Engineer: The target is a putative pre-16S rRNA nuclease, with this sequence: MSATLDAPSPSKPRIVLGFDFGLRYIGVAVGQEVTHSANPLTTLKAHEGNPDWNQITQLIRQWNPDLLIVGLPLNMDQSEQFLTKAARRFGHRLHGRYGLAVEWVDERLSTVEARERLNIKSSASGRRQGIDQMAAQCILQTWLTEQQTIRH

The starting design is an 83-residue minibinder: EEEEELEEFIERMLEKMKKLNGDKVLRNQFKKVARNVLKQAKEDGGKSAVKPAKEQIQNMMNFFIQQFELLRKLEAEEKKKKQ

Computed backbone of the complex, before any changes:
């Protein structure tokens, strides 16, 4: 219960962007704190974890979010330790570039929920359109749900 | 002229949202984000910026329409508790 040390609650609802970081693709979702709901927004291409920062800048300038949420992929083998560090670096780069607060969400919590909803679709072979955006939606929804119980 | 087209489009979207729901706070938030798209299109320049800007504003409007509906449901549930 530490929300009281943040800025006073604004009189207007906050917009939040959520990110599902990946080395080849980054899913993006948008959410609204007042309704505690998130929608998928887009999927960005990345090269070895480096996105086209112009695309992220456009999203931030257009949506003017008050907060950014990044999923941390914490399923534990050595490849996921690398991916975890890359996701943390991505969050730090977001903060450094835009000056916005960044919070991390343990993807193990959102991944279980997302996999249960998407397992039927993801068991099909080939690429799954919207999977990255929906993963970002689940990450952001997890955060919004945690805020719903105690926030103004 | 392209700016005028986008400004007129935004005003039409705002009028639709006003007719759909009375929530002034969410309408003002949509107006702000739609104006940000217009500002971005001005900086990008050219006739090729209009169609992507309209598509983005439409996507934003769809998101806010969903928010109006959710807020309306939450308010209705609150009234039932008070009865």
């Amino acid at each position: 219960m530490s929300a009281t040390l943040d800025a006073p609650s604004p009189s207007k609802p906050r917009i939040v962007l959520g990110f599902d970081f990946g080395l080849r693709y980054i899913g993006v979702a948008v959410g609204q704190e007042v309704t505690h709901s998130a929608n998928p927004l887009t999927t960005l291409k990345a090269h070895e974890g480096n996105p086209d920062w112009n695309q992220i800048t456009q999203l931030i300038r257009q949506w003017n979010p008050d907060l950014l949420i990044v999923g941390l992929p914490l399923n534990m083998d050595q490849s996921e330790q690398f991916l975890t560090k890359a996701a943390r670096r991505f969050g730090h780069r977001l903060h450094g570039r835009y000056g916005l607060a960044v919070e991390w969400v343990d993807e193990r919590l959102s991944t279980v929920e997302a996999r249960e909803r998407l397992n039927i679709k993801s068991s099909a072979s080939g690429r799954r359109q919207g999977i990255d955006q929906m993963a970002a939606q689940c990450i952001l929804q997890t955060w919004l749900t945690e805020q719903q119980t105690i926030r103004h | 002229e392209e700016e005028e087209e986008l400004e007129e489009f935004i005003e039409r979207m705002l009028e639709k949202m006003k007719k759909l729901n009375g929530d002034k706070v969410l309408r003002n938030q949509f107006k702000k984000v739609a104006r940000n798209v217009l500002k971005q299109a001005k900086e990008d320049g050219g006739k090729s910026a209009v169609k992507p800007a309209k598509e983005q504003i439409q996507n934003m409007m769809n998101f806010f329409i969903q928010q109006f509906e959710l807020l309306r449901k939450l308010e209705a549930e609150e009234k039932k508790k008070k009865q």

How does it sit on the target?

Analyst: The structures here are computed, and every effect on binding likewise comes from calculation rather than experiment. The binder uses its second and third helices. On helix 2, Q29 hydrogen-bonds to target Q32 and the backbone of P13, V33 rests against target W63, N36 hydrogen-bonds to the backbone of target R61 and Q62, and E43 forms a salt bridge with that arginine. On helix 3, M60 lies against target Q62 and W63, while F63 covers target V30, G31, N39 and W63. Farther along, binder Q66 and Q67 add hydrogen bonds, and L70 and L74 meet target T35.

Engineer: What does Q56K/N59Q do on helix 3?

Analyst: The model rates this design more likely to bind than the start. Binder N59 has no steady contact, whereas glutamine, one carbon longer, reaches target L41 and hydrogen-bonds to its backbone. K56 stays against target Q62 but gives up the hydrogen bond of Q56. The added reach may outweigh that loss, though neither replacement can be credited alone. Both enter the running best.

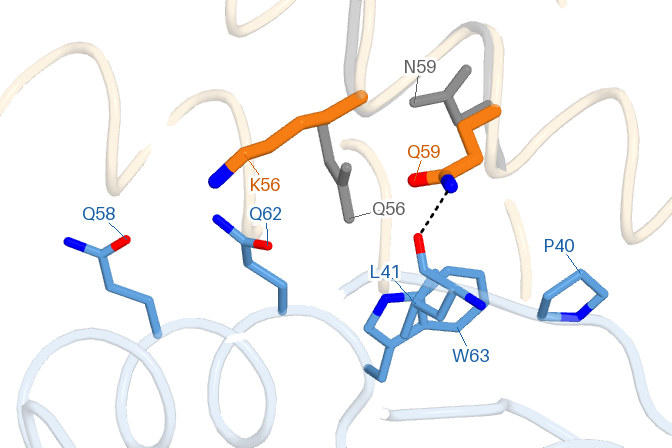
Q56K/N59Q near target L41 and Q62, with old side chains gray, new ones orange and target residues blue. Here and below, any dashes link polar atoms that lie close in one sampled model; the text goes by what most predictions agree on, which may be fewer bonds.

Engineer: And V33Q, on helix 2?

Analyst: Binding becomes far less likely, by the model. Valine offers a compact nonpolar surface to target W63, and with glutamine no reliable pose emerges. A longer, polar side chain probably fits poorly beside that ring. V33 stays.

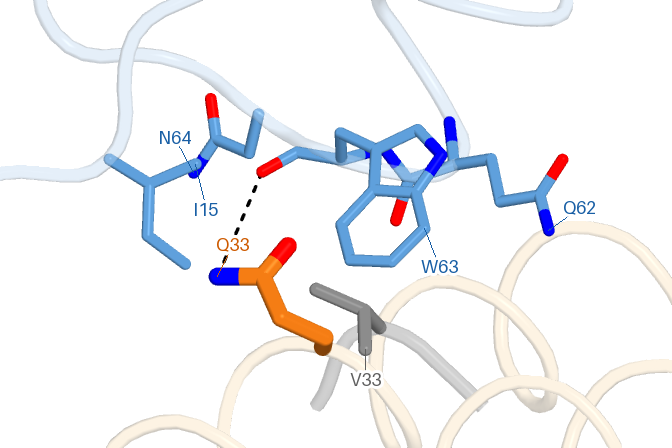
V33Q with target I15, Q62, W63 and N64.

Engineer: How does K56H fare?

Analyst: It is predicted to be far less likely to bind than the running best. Lysine lies along target Q62, but the histidine design cannot be placed with confidence. Glutamine and lysine both make that contact with flexible chains, which a shorter, stiffer ring may be unable to imitate.

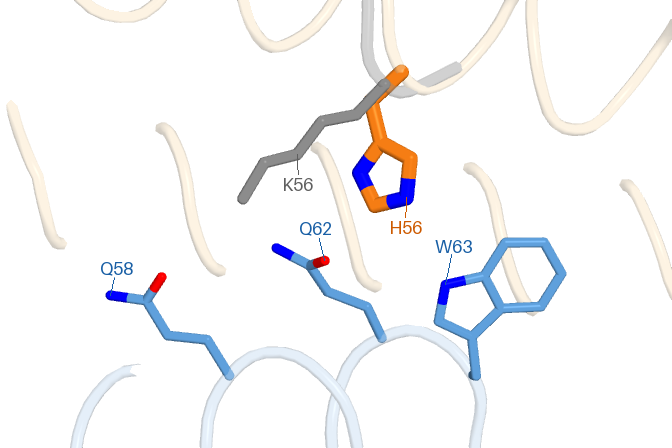
K56H laid onto the earlier design's pose, beside target Q58, Q62 and W63.

Engineer: What about Q29E?

Analyst: That design is less likely to bind, by the model. Binder Q29 touches target P13 and I15 and hydrogen-bonds to Q32 and the P13 backbone, while glutamate only grazes target K12. The shapes are similar, but a carboxylate cannot donate a hydrogen bond to proline's carbonyl, so losing the amide is a plausible cause.

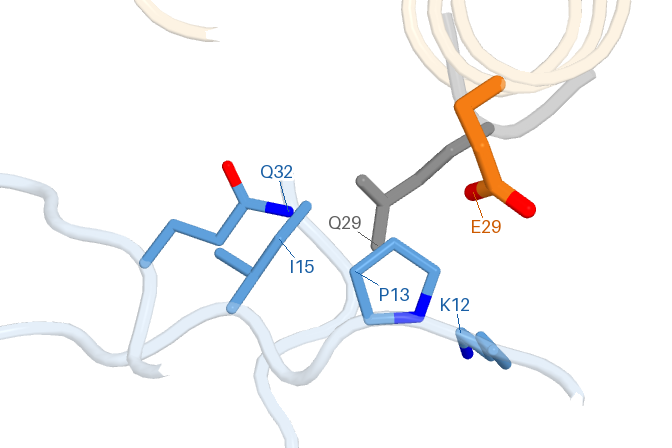
Q29E among target K12, P13, I15 and Q32.

Engineer: What happens with Q40M, farther along helix 2?

Analyst: The predicted likelihood of binding rises, and M40 joins the running best. Glutamine only brushes target Q58, R61 and Q62, whereas methionine settles against them. Those residues have polar tips but hydrocarbon stems, which a flexible nonpolar side chain may cover more effectively.

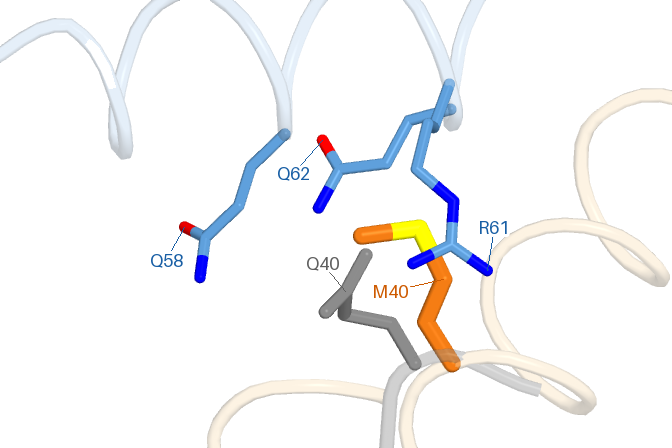
Q40M beside target Q58, R61 and Q62.

Engineer: And M60L, on helix 3?

Analyst: By the model, this design is far less likely to bind. Methionine spans target Q62 and W63, while leucine keeps only W63. Binder V33 picks up a contact with target Q62, but K56 loses its own, and Q59 loses both its packing and its hydrogen bond at target L41. The shorter, branched side chain seems to unsettle this stretch of helix 3, so M60 stays.

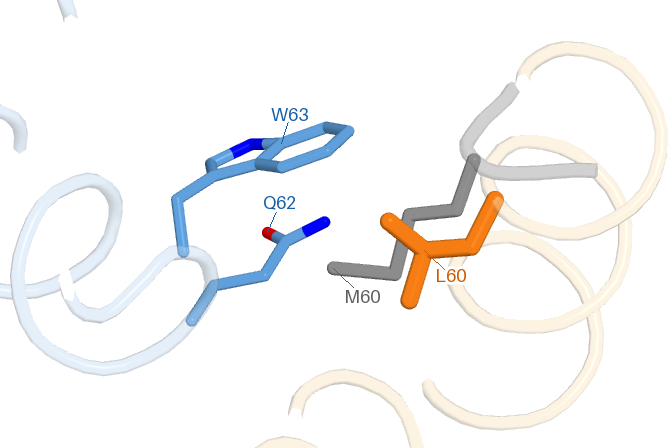
M60L with target Q62 and W63.

Engineer: How does the pair V33H/Q67R come out?

Analyst: Far less likely to bind, according to the model, and without a dependable pose. In the running best, V33 meets target W63, and Q67 touches target Q32 and hydrogen-bonds to T35 and S37. Histidine could crowd the first site, or arginine could disrupt the second, but their effects cannot be separated.

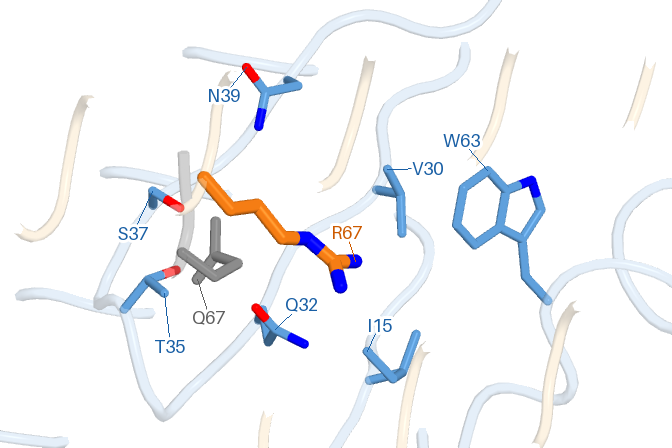
Q67R near target Q32, T35, S37 and N39.

Engineer: What does Q59W give?

Analyst: A large drop in the modelled likelihood of binding. Tryptophan touches target V30 and W63 as well as L41, yet it lacks glutamine's hydrogen bond to the L41 backbone. Broader contact apparently does not repay that loss, and the bulky ring may carry a cost of its own.

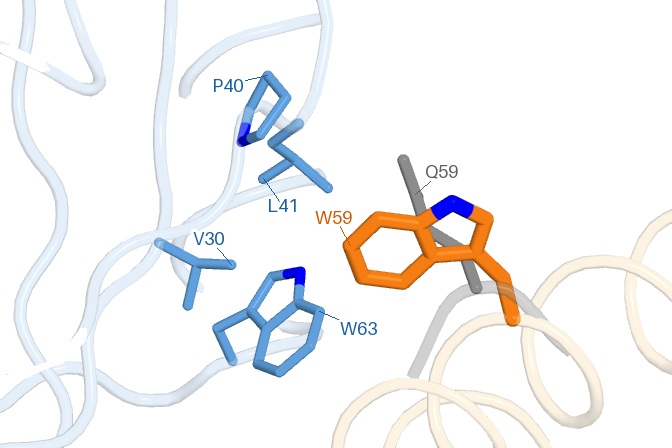
Q59W among target V30, P40, L41 and W63.

Engineer: And M61F?

Analyst: This design is more likely to bind, by the model, and becomes the running best. Neither side chain at this helix 3 position steadily touches the target. Elsewhere, binder L26 gains contact with target P13, and binder K32 no longer sits near the like charge of target K12. Phenylalanine may adjust how the binder's helices pack, but no direct contact explains the gain.

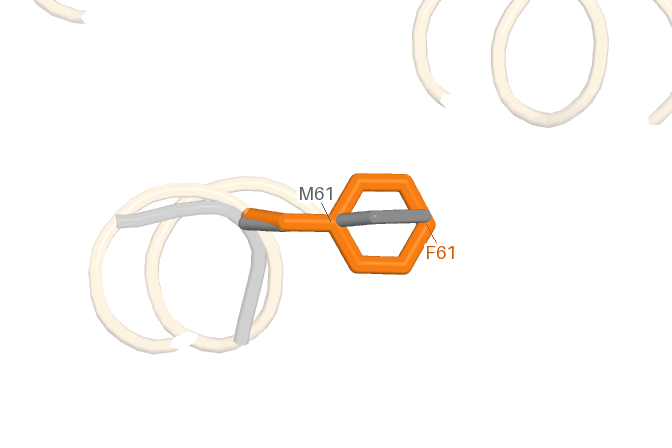
M61F, with no target residue close enough to be drawn.

Engineer: What is the effect of Q29Y?

Analyst: The model finds binding far less likely and gives no trustworthy placement. Glutamine's amide links target Q32 with the backbone of P13. Tyrosine can also hydrogen-bond, but its hydroxyl sits beyond a large rigid ring, probably out of position for those partners.

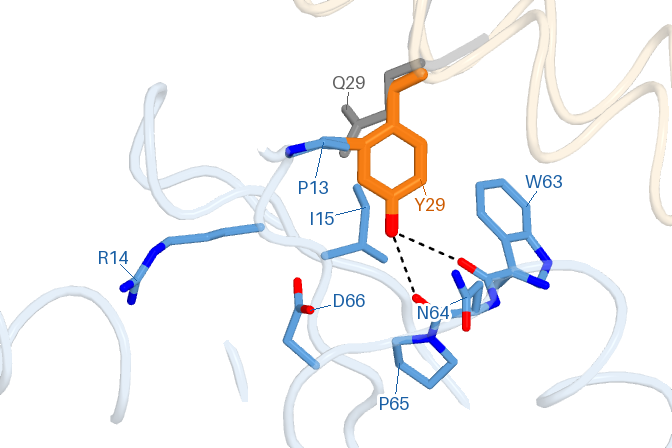
Q29Y near target P13, R14, I15 and W63.

Engineer: How about L26F, on helix 2?

Analyst: It leaves the design less likely to bind in the prediction. Leucine touches target P13, and phenylalanine keeps that contact while adding target Q32 and T35. These contacts do not explain the decline, although the ring might intrude on a polar area that binder Q29 and Q67 also use.

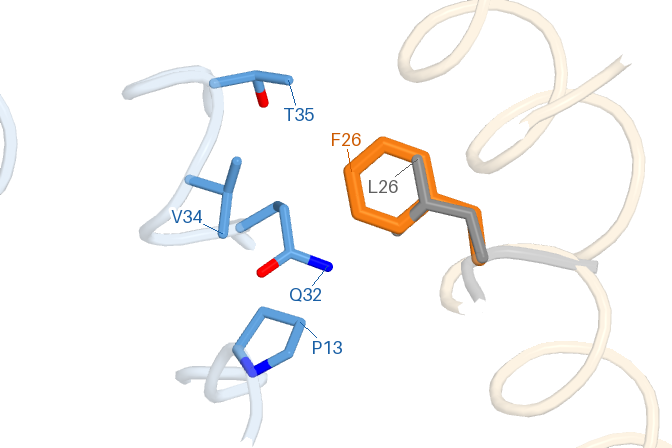
L26F with target P13, Q32, V34 and T35.

Engineer: And F64L, on helix 3?

Analyst: Predicted binding is far less likely. Binder F64 only skims target I15 and W63, yet the leucine design has no convincing pose. Such light contact hardly accounts for the effect. The ring may instead brace the binder or hold neighbouring interface residues in place.

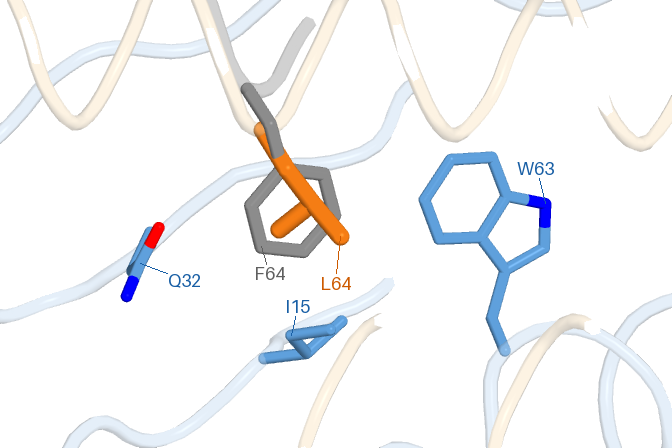
F64L near target I15, Q32 and W63.

Engineer: What comes of Q29I/V33L?

Analyst: The pair makes binding far less likely, by the model, and leaves the binder's position uncertain. Isoleucine cannot reproduce the side-chain hydrogen bonds of Q29 to target P13 and Q32, and leucine adds bulk where V33 meets target W63. Either replacement, or both, could be responsible.

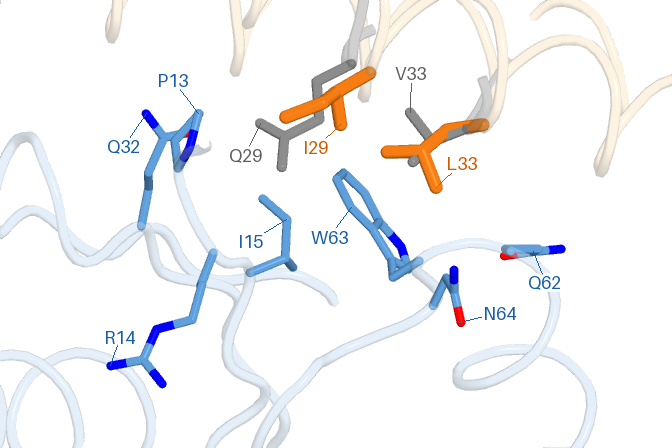
Q29I/V33L with target P13, I15, Q32 and W63.

Engineer: What about M40N?

Analyst: The computed chance of binding falls sharply. Methionine stretches across target Q58, R61 and Q62, whereas the asparagine design yields no reliable arrangement. Asparagine is short and polar, and since glutamine also trails methionine here, the site appears to favor nonpolar reach.

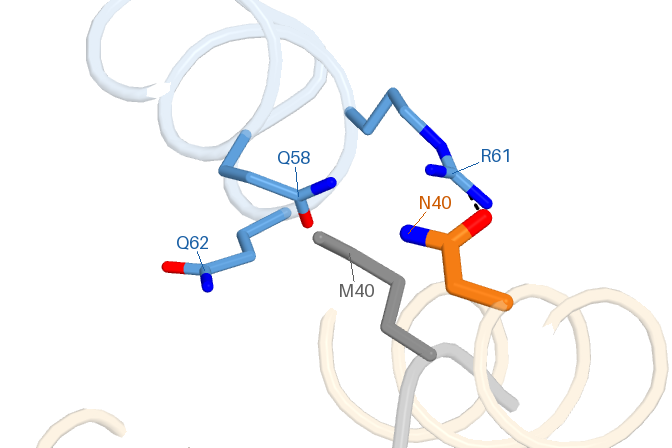
M40N beside target Q58, R61 and Q62.

Engineer: How does F63L fare?

Analyst: It is far less likely to bind, by the model, which cannot dock it confidently. The binder's phenylalanine lies across target V30, G31, Q32, N39 and W63. Glycine leaves the target's backbone accessible to a broad, flat ring, and leucine, though hydrophobic, probably cannot cover the same area.

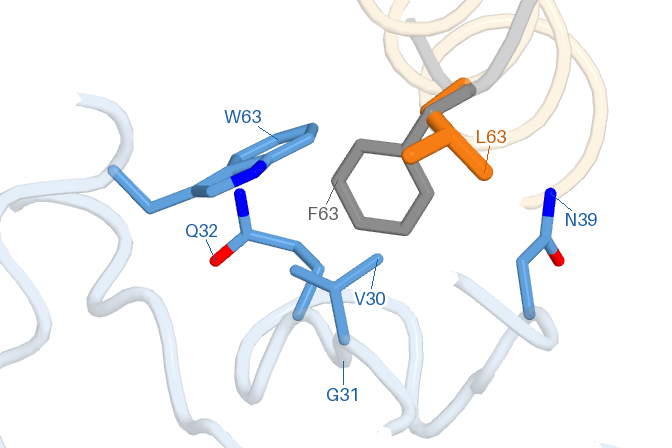
F63L laid onto the earlier design's pose, with target V30, G31, Q32, N39 and W63.

Engineer: And N36R, on helix 2?

Analyst: The prediction makes this design far less likely to bind. Asparagine hydrogen-bonds to the backbone of both target R61 and Q62. Arginine still touches Q62 and reaches target N64, but keeps only the R61 bond, and binder Q29 stops packing against target P13. The short amide seems better matched to this backbone.

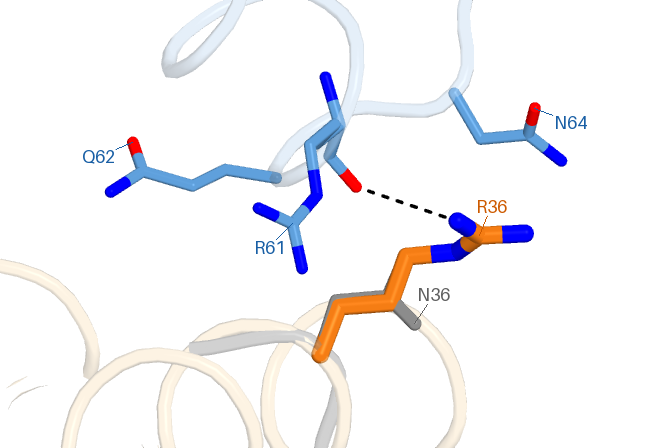
N36R with target R61, Q62 and N64.

Engineer: What does Q59M do?

Analyst: Binding is less likely, by the model. Methionine retains the contact with target L41 but loses the hydrogen bond to its backbone. Tryptophan loses the same bond, and methionine is much nearer glutamine's size, which strengthens the inference that the bond itself matters.

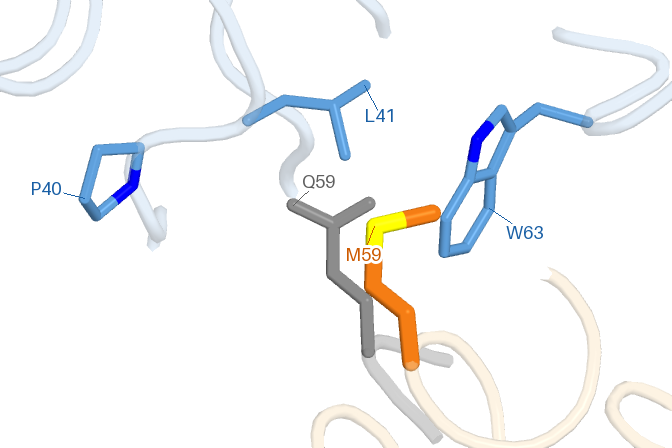
Q59M near target P40, L41 and W63.

Engineer: And L70A, on helix 3?

Analyst: The model judges it more likely to bind, so A70 enters the running best. Alanine touches target T35 just as leucine does, while binder Q67 loses its hydrogen bond to target S37. The contacts offer no clear reason for the gain, though a smaller side chain may sit more easily against this loop.

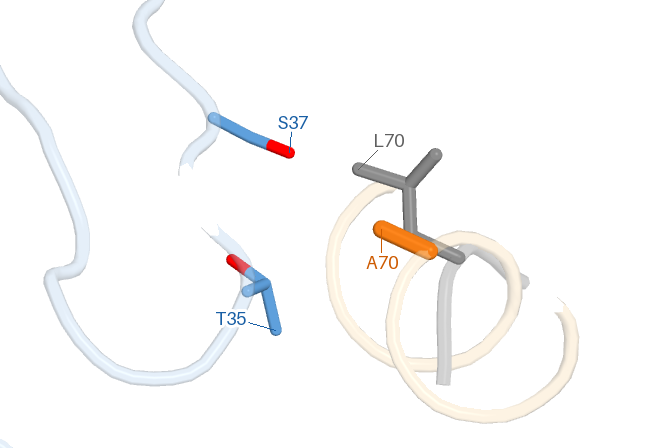
L70A beside target T35 and S37.

Engineer: Which design comes out best overall?

Analyst: The one carrying Q40M/Q56K/N59Q/M61F/L70A. By the model it is far more likely to bind than the start, and its interface is confidently predicted. Its sequence is: EEEEELEEFIERMLEKMKKLNGDKVLRNQFKKVARNVLKMAKEDGGKSAVKPAKEKIQQMFNFFIQQFEALRKLEAEEKKKKQ

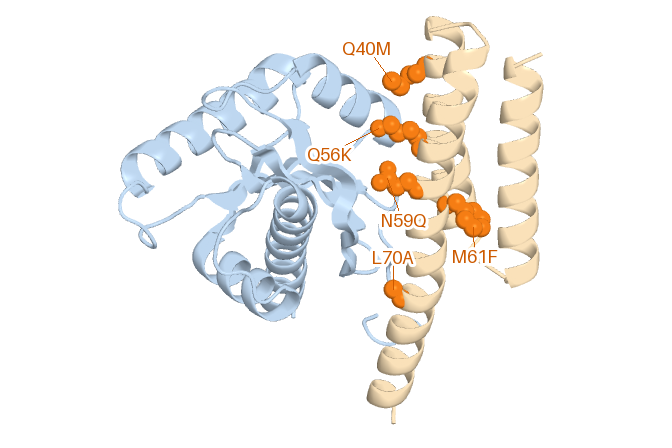
The whole complex, with the target pale blue, the binder pale orange and the side chains of Q40M/Q56K/N59Q/M61F/L70A as orange spheres.

Engineer: So what does this target want from a binder?

Analyst: The predictions favor closely fitted nonpolar side chains around target W63: a compact valine at binder position 33, a flexible methionine at 60 and an aromatic ring at 63. Nearby, they favor methionine at 40 across target Q58, R61 and Q62, and lysine over histidine at 56.

Around that centre, they favor amides that hydrogen-bond to the target's backbone, with binder Q29 reaching P13, N36 reaching R61 and Q62, and Q59 reaching L41. Phenylalanine is preferred at binder positions 61 and 64 despite little or no target contact, perhaps as internal support, and alanine is preferred to leucine at 70.

The predictions argue against trading those amides for charged, aromatic or nonpolar groups, putting polar residues at 33 or 40, or treating leucine as a safe substitute at 60, 63 or 64. They also discourage larger rings at 26 and 59, which touch more of the target yet make modelled binding less likely.